Client: The target is a DUF3231 family protein from Bacillaceae: MSQHPSISSSEIGVLWITYQEKTMVARMLEYFIEKDEDDEAKKIMKNLYEEINPFIEKIQGIFQKEEIPVPIGFTAEDVHK

The starting design is a 72-residue minibinder: MSEEEVVRIFANILVSDFRVFAEKRGEKGVEKILKKLRKKFLKELKKFSPGFKERARRLFEENPEVFEKYKN

Structure prediction before any mutation:
């Protein structure tokens, strides 16, 4: 049986905000990893990026399980637009 | 909220995420690199599109209980 407790509207709100923040960070890391010439800095940024993406996917999965529309978040087009 | 404040909050969020992650991985000597990265973040974030900054501004203003700690 489901182990997931009933998710409240405030819990949904926290997940939504977190998703926005993490996608925002991910888009910035993609930008800086491409542009930075410092190998040590790029290694650290790449490591963080690799940790953030699974976290974003986990949040997406929670929304999907709850049948709540997955938010758009910050995308590459937001960086360009 | 001013565009400069948006950029500052954003840079502080990035540095905070780096610090938390570095501590979890046991990485040492990161404060020097974080200072360098923060300077880069502040410089480059000013160049991001007005649309990106406006969406970030709304996120920060509409959720002060989450983002107030990054305003320094």
């Amino acid at each position: 049986m489901s182990q997931h407790p009933s998710i409240s509207s405030s819990e949904i709100g926290v997940l939504w905000i977190t998703y926005q923040e993490k996608t925002m960070v991910a888009r910035m890391l993609e930008y800086f990893i491409e542009k930075d010439e410092d190998d040590e800095a790029k290694k650290i940024m790449k490591n963080l990026y690799e940790e953030i993406n699974p976290f974003i996917e986990k949040i997406q999965g929670i929304f999907q399980k709850e049948e709540i529309p997955v938010p758009i978040g910050f995308t590459a087009e937001d960086v360009h637009k | 909220m001013s565009e400069e404040e948006v950029v500052r909050i954003f840079a502080n969020i990035l540095v905070s995420d780096f610090r938390v992650f570095a501590e979890k991985r046991g990485e040492k000597g990161v404060e020097k690199i974080l200072k360098k990265l923060r300077k880069k973040f502040l410089k480059e974030l000013k160049k991001f599109s007005p649309g990106f900054k406006e969406r970030a501004r709304r996120l920060f203003e509409e959720n002060p209980e989450v983002f107030e700690k990054y305003k320094n």

What does the site look like?

Consultant: It is mostly helical. Binder helices 1 and 2 cover a hydrophobic stretch that includes target Met24, Met28, Phe32, Ile44 and Leu48, while helices 3 and 4 reach target Trp16, Ile17 and Phe74. The target's Glu21, Lys22, Glu51 and Asp78 add charges. All structures and mutation effects here are inferred by computation, not measured.

Client: What does Phe21Ser do in helix 1?

Consultant: Predicted affinity rises. Phenylalanine lies against target Asn47, Leu48 and Glu51, whereas serine hydrogen-bonds to Glu51, which also gains a salt bridge from binder Arg25. A small polar group seems to suit this partly polar edge. This mutant becomes the parent sequence.

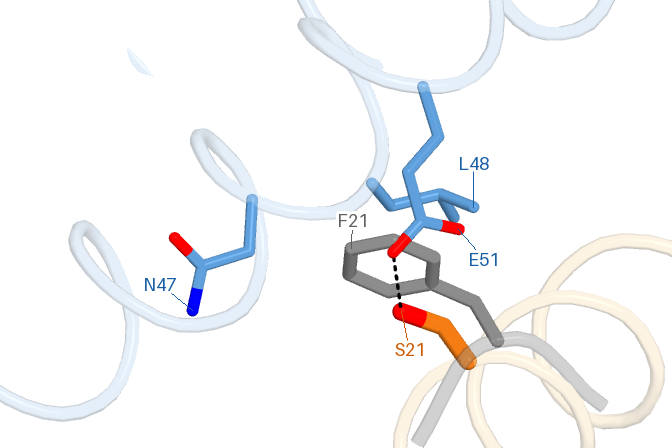
Phe21Ser, with the old side chain gray, the new one orange, and target Asn47, Leu48 and Glu51 blue. These views use one predicted model apiece and draw its polar contacts as dashes; a bond that most other predictions lack is treated as absent in the text.

Client: And Phe10Ile, Ser21Lys and Asn63Leu together?

Consultant: The calculation strongly disfavors them. Ile10 still meets target Met24 and Met28, Leu63 still meets target Ile17, and Lys21 replaces the hydrogen bond to target Glu51 with a salt bridge. Elsewhere, packing on target Ile17, Glu21 and Asn47 thins out. No single mutation can be blamed, and none is kept.

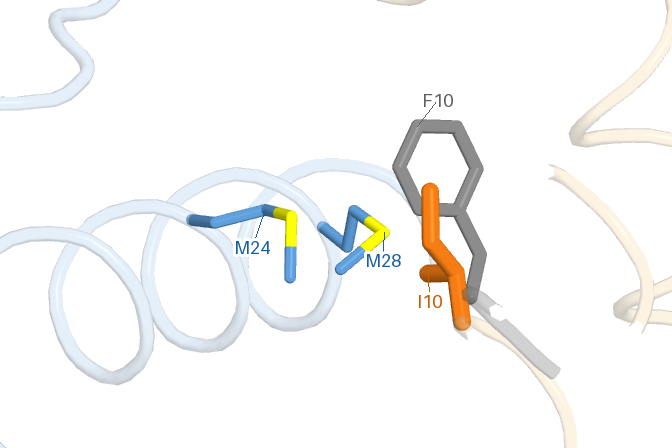
Phe10Ile beside target Met24 and Met28.

Client: What about Leu59Asn in helix 3?

Consultant: It is predicted to impair binding. Leucine rests on target Trp16 and Gln20, while asparagine only grazes Gln20. Losing nonpolar cover for the tryptophan is the likely cost, so leucine stays.

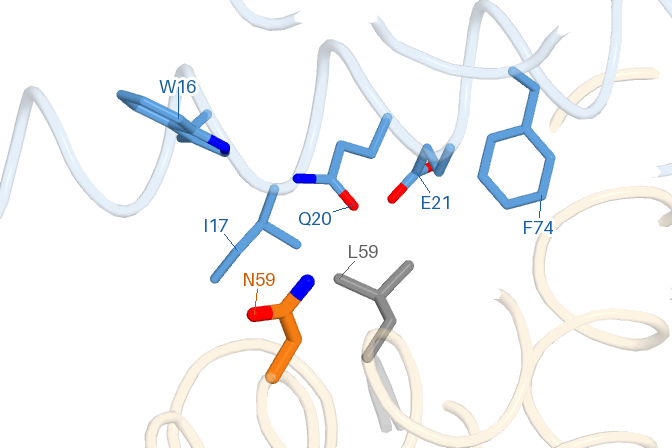
Leu59Asn near target Trp16, Ile17 and Gln20.

Client: How does the mutant with Asp17Ala, Phe41Leu and Ala56Leu fare?

Consultant: The modelled interface deteriorates, and the parent sequence stands. Alanine escapes repulsion from target Glu21 but gives up the salt bridge to target Lys22. Leu41 and Leu56 keep their respective target partners, Phe32 and Phe74, while binder Phe52 leaves target Met24. The missing bridge may matter, but its effect is not isolated.

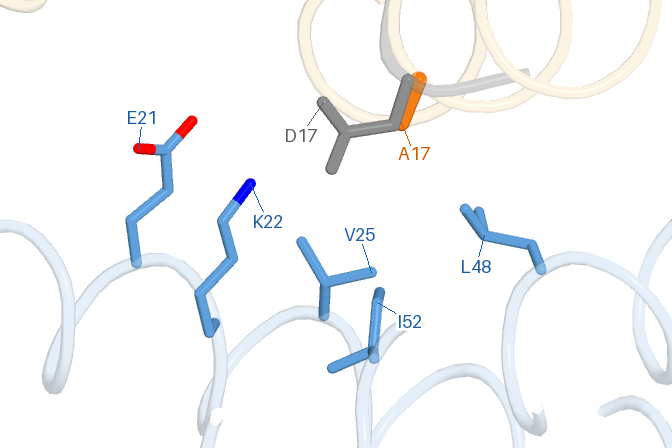
Asp17Ala among target Glu21, Lys22 and Leu48.

Client: Does Phe67Tyr in helix 4 change anything?

Consultant: Predicted affinity holds about level. Both rings contact target Ile17 and Glu21, and the hydroxyl adds a hydrogen bond to Glu21. That bond may only repay the cost of taking polar groups out of water. Phenylalanine is retained.

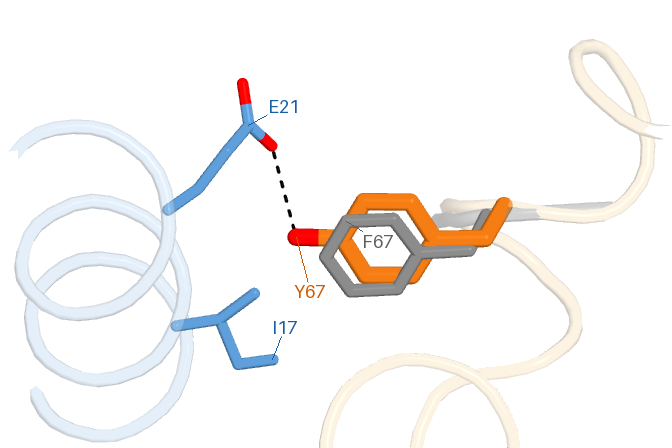
Phe67Tyr with target Ile17 and Glu21.

Client: What happens with Ile13Arg in helix 1?

Consultant: Predicted affinity falls, so isoleucine stays. Arginine keeps the contact with target Glu21 and adds a salt bridge, but it also brings positive charge near target Lys22. Binder Val66 and Phe67 lose contacts too. Repulsion and disturbed packing plausibly outweigh the new bridge.

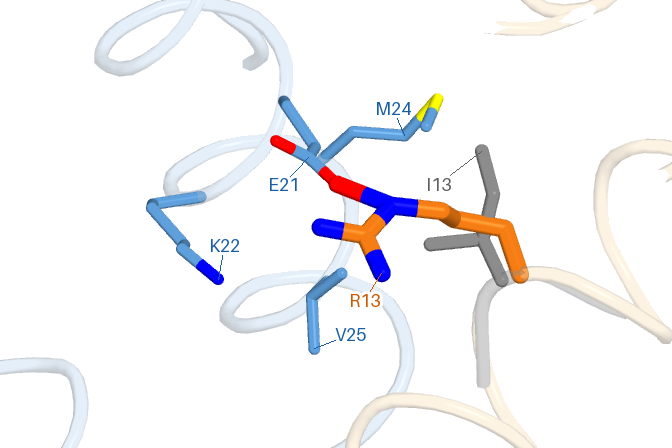
Ile13Arg near target Glu21, Lys22 and Met24.

Client: And Arg55Lys in helix 3?

Consultant: This is favored by the calculation and joins the parent sequence. Like arginine, lysine hydrogen-bonds to the target's Gly73 backbone, lies on its Phe74 and forms a salt bridge with its Asp78. It also packs against that aspartate, and binder Leu59 gains contact with target Phe74. The slimmer cation may fit this loop more snugly.

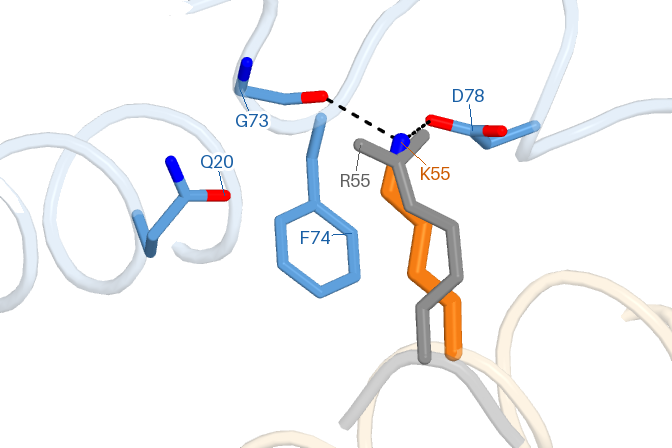
Arg55Lys beside target Gly73, Phe74 and Asp78.

Client: What does Val66Leu do in helix 4?

Consultant: The modelled interface deteriorates. Either residue touches target Ile17, but with leucine here, binder Leu59 loses target Trp16 and Phe74. The extra bulk may displace the neighboring helix, and valine is kept.

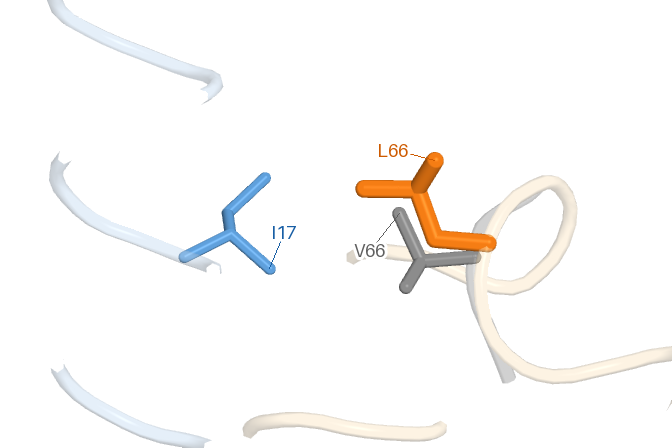
Val66Leu beside target Ile17.

Client: How about Ile13Glu, Ala56Glu and Tyr70Arg?

Consultant: Predicted affinity falls sharply, and all three are dropped. Glu13 puts a negative charge beside target Glu21. Position 56 shifts from target Phe74 to Met24, bringing charge to a nonpolar surface. Arg70 just brushes target Glu21, where tyrosine has no steady contact. Either acid could be costly, though this mutant cannot apportion the loss.

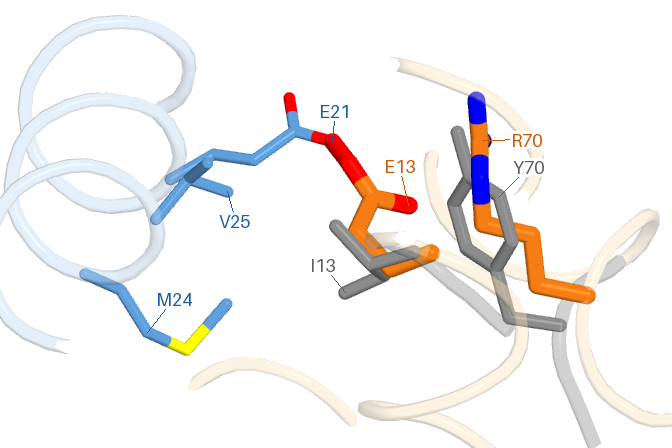
Ile13Glu and Tyr70Arg with target Glu21, Met24 and Val25.

Client: What of Phe10Met in helix 1?

Consultant: It is predicted to improve binding and is carried forward. Phenylalanine spans target Met24 and Met28. Methionine touches only Met28, but binder Ile13 now reaches target Met24 and binder Leu14 reaches target Phe32. A flexible chain may let its neighbors settle closer.

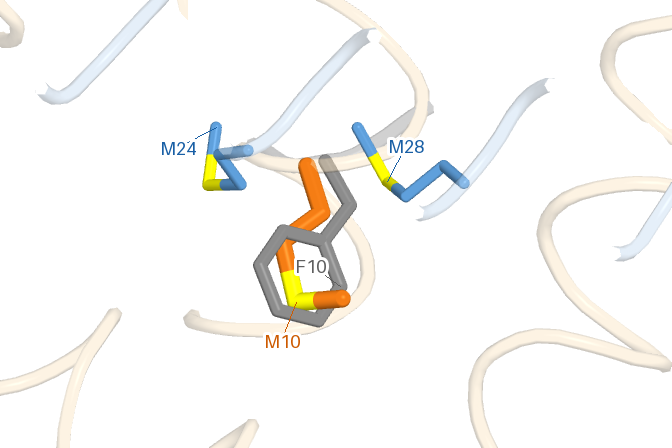
Phe10Met with target Met24 and Met28.

Client: And Arg25His, at the end of that helix?

Consultant: The calculation has no clear preference, so arginine stays. It engages target Asn47 and forms a salt bridge with target Glu51, whereas histidine simply hydrogen-bonds to Glu51. A new bridge from binder Glu27 to target Lys43 may compensate.

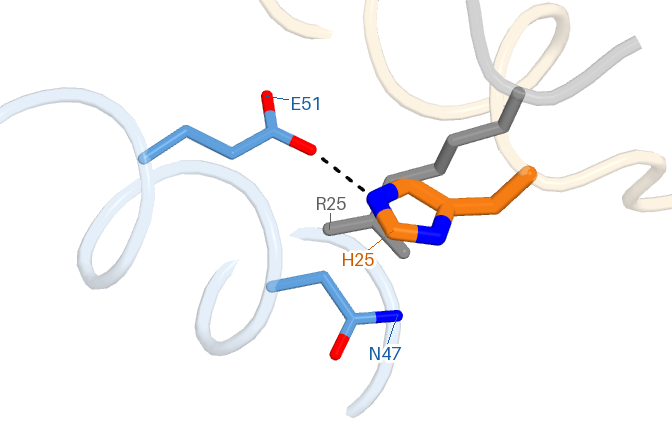
Arg25His beside target Asn47 and Glu51.

Client: What about Asn63Met, in the loop before helix 4?

Consultant: Predicted affinity is about unchanged, and the mutation is not adopted. Both side chains lean on target Ile17, so the greasier residue finds no new partner.

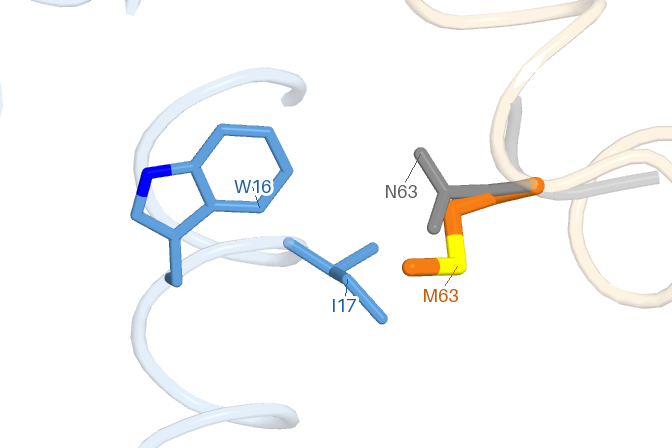
Asn63Met near target Trp16 and Ile17.

Client: How does Phe60Lys in helix 3 fare?

Consultant: It is about neutral in the calculation. Phenylalanine touches target Met24, while lysine has no lasting target contact. Other binder residues cover that methionine, which may make the ring dispensable. The parent sequence is unchanged.

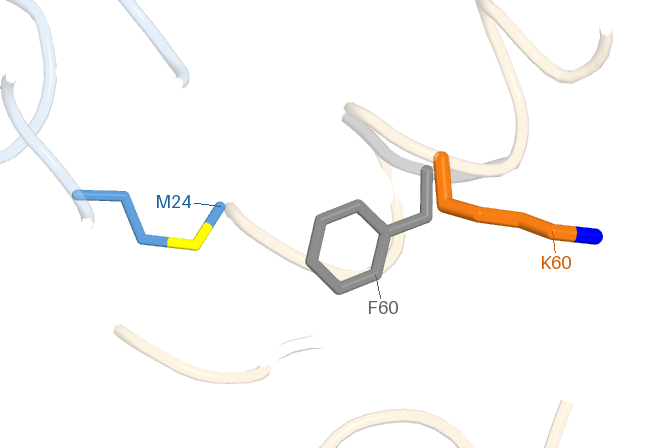
Phe60Lys with target Met24.

Client: And Ile13Phe?

Consultant: The modelled interface is no better or worse, so isoleucine remains. The ring keeps target Glu21 and Met24 and adds Val25, but binder Phe18 loses target Leu29 and Leu48. The gains and losses may cancel.

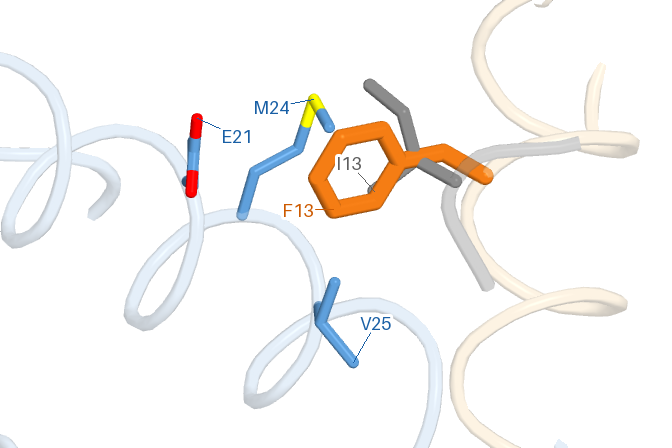
Ile13Phe among target Glu21, Met24 and Val25.

Client: What does Arg25Leu do?

Consultant: Predicted binding stays much the same. Leucine lies against target Asn47 but gives up the hydrogen bond to its backbone and the salt bridge to target Glu51. As with histidine, that bridge appears unnecessary, though the parent sequence keeps arginine.

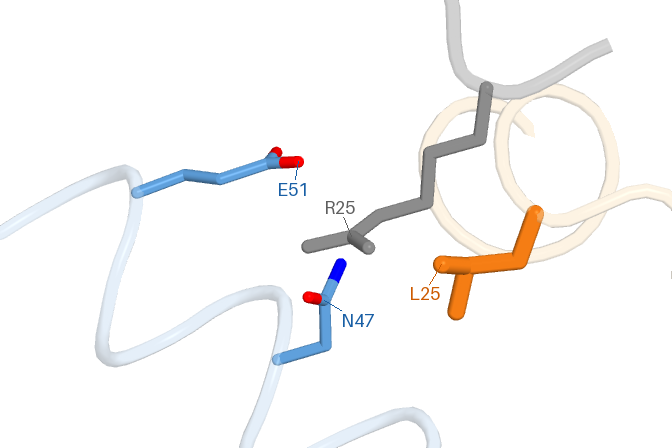
Arg25Leu beside target Asn47 and Glu51.

Client: What about Ile13Val, Phe18Leu and Ser49Pro together?

Consultant: The modelled interface improves, and this mutant becomes the parent sequence. Val13 retains target Glu21 and Met24. Leu18 keeps target Ile44, Met45 and Leu48 but lets go of Leu29. In the loop after helix 2, Pro49 lacks serine's hydrogen bonds to the target backbone at Asp78 and Lys81, and rests on target Val79 and Lys81. Smaller side chains or a stiffer loop could help, but the credit belongs to the set.

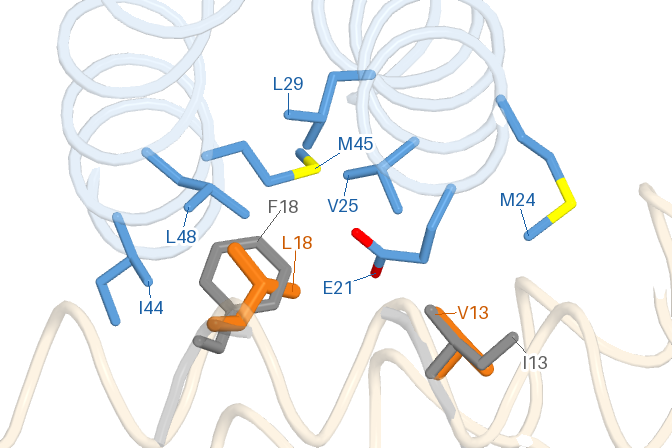
Phe18Leu and Ile13Val with target Glu21, Met24, Leu29, Ile44, Met45 and Leu48.

Client: Does Phe60Val matter?

Consultant: Predicted affinity hardly moves, and phenylalanine stays. Valine makes no steady contact with target Met24, and binder Phe67 loses target Ile17 and Glu21. As with lysine, the ring at position 60 seems to contribute little.

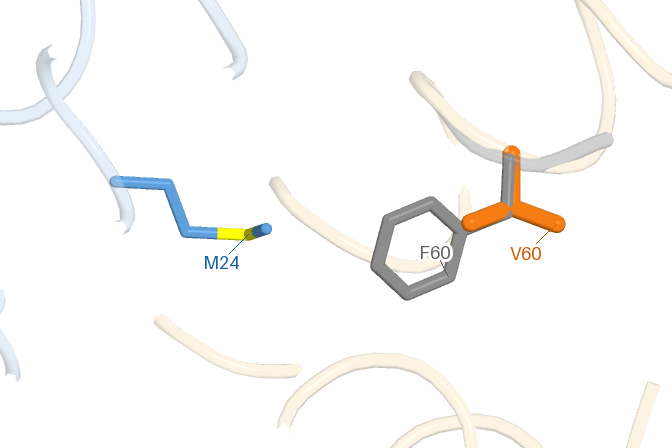
Phe60Val with target Met24.

Client: And Asn63Met in this parent sequence?

Consultant: Again the calculation is indifferent. Methionine meets target Ile17 just as asparagine does, so asparagine is kept.

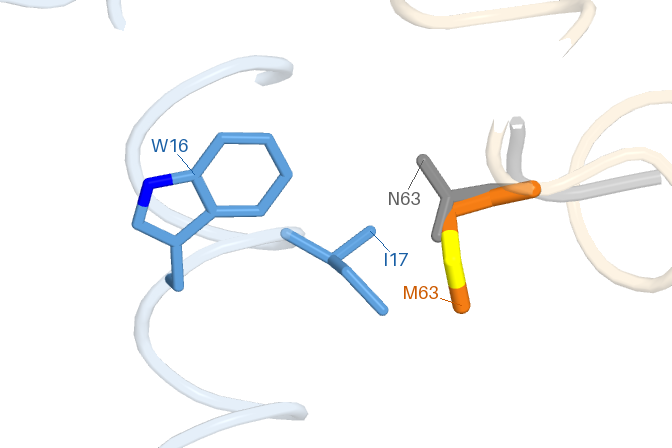
Asn63Met beside target Trp16 and Ile17.

Client: Which design comes out best overall?

Consultant: The one carrying Phe10Met, Ile13Val, Phe18Leu, Phe21Ser, Ser49Pro and Arg55Lys. The calculation favors it far above the start, and its interface is predicted with confidence.

Its sequence is: MSEEEVVRIMANVLVSDLRVSAEKRGEKGVEKILKKLRKKFLKELKKFPPGFKEKARRLFEENPEVFEKYKN

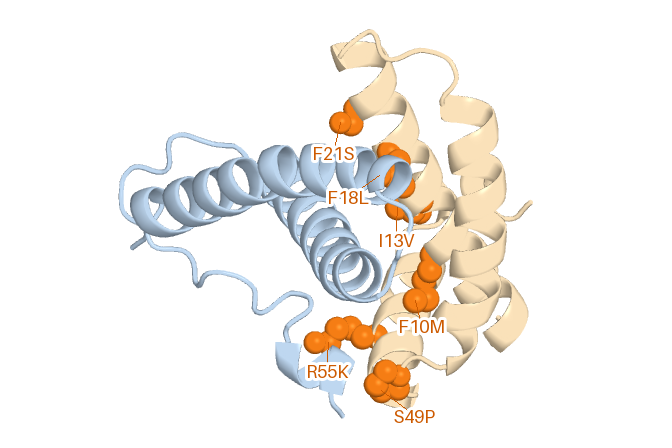
The final complex, with the target pale blue, the binder pale orange, and side chains that differ from the start as orange spheres.

Client: So what does this target want from a binder?

Consultant: The predictions favor a nonpolar face of moderate bulk. Binder Met10, Val13, Leu14 and Leu18 cover the target surface from Met24 and Met28 to Leu48, although Val13 and Leu18 are supported only jointly with Pro49. Binder Phe41, Leu45, Phe48 and Phe52 extend that face, but their roles rest on modelled contacts alone. Leucine is preferred to asparagine at binder position 59, over target Trp16, and valine to leucine at 66, beside target Ile17.

At the edges, the predictions favor a small hydrogen-bonding residue at binder position 21 for target Glu51, and lysine at 55 for the target's Gly73 backbone and Asp78. The best design also retains binder Asp17 opposite target Lys22. Binder positions 25, 60, 63 and 67 tolerate the single substitutions tried, without predicted gain.

The calculation argues against charge at binder position 13, where the target presents an acid and a base side by side, and against a polar residue at 59, extra bulk at 66, or phenylalanine at 10 and 21. An added salt bridge or hydrogen bond is not by itself enough to raise predicted affinity.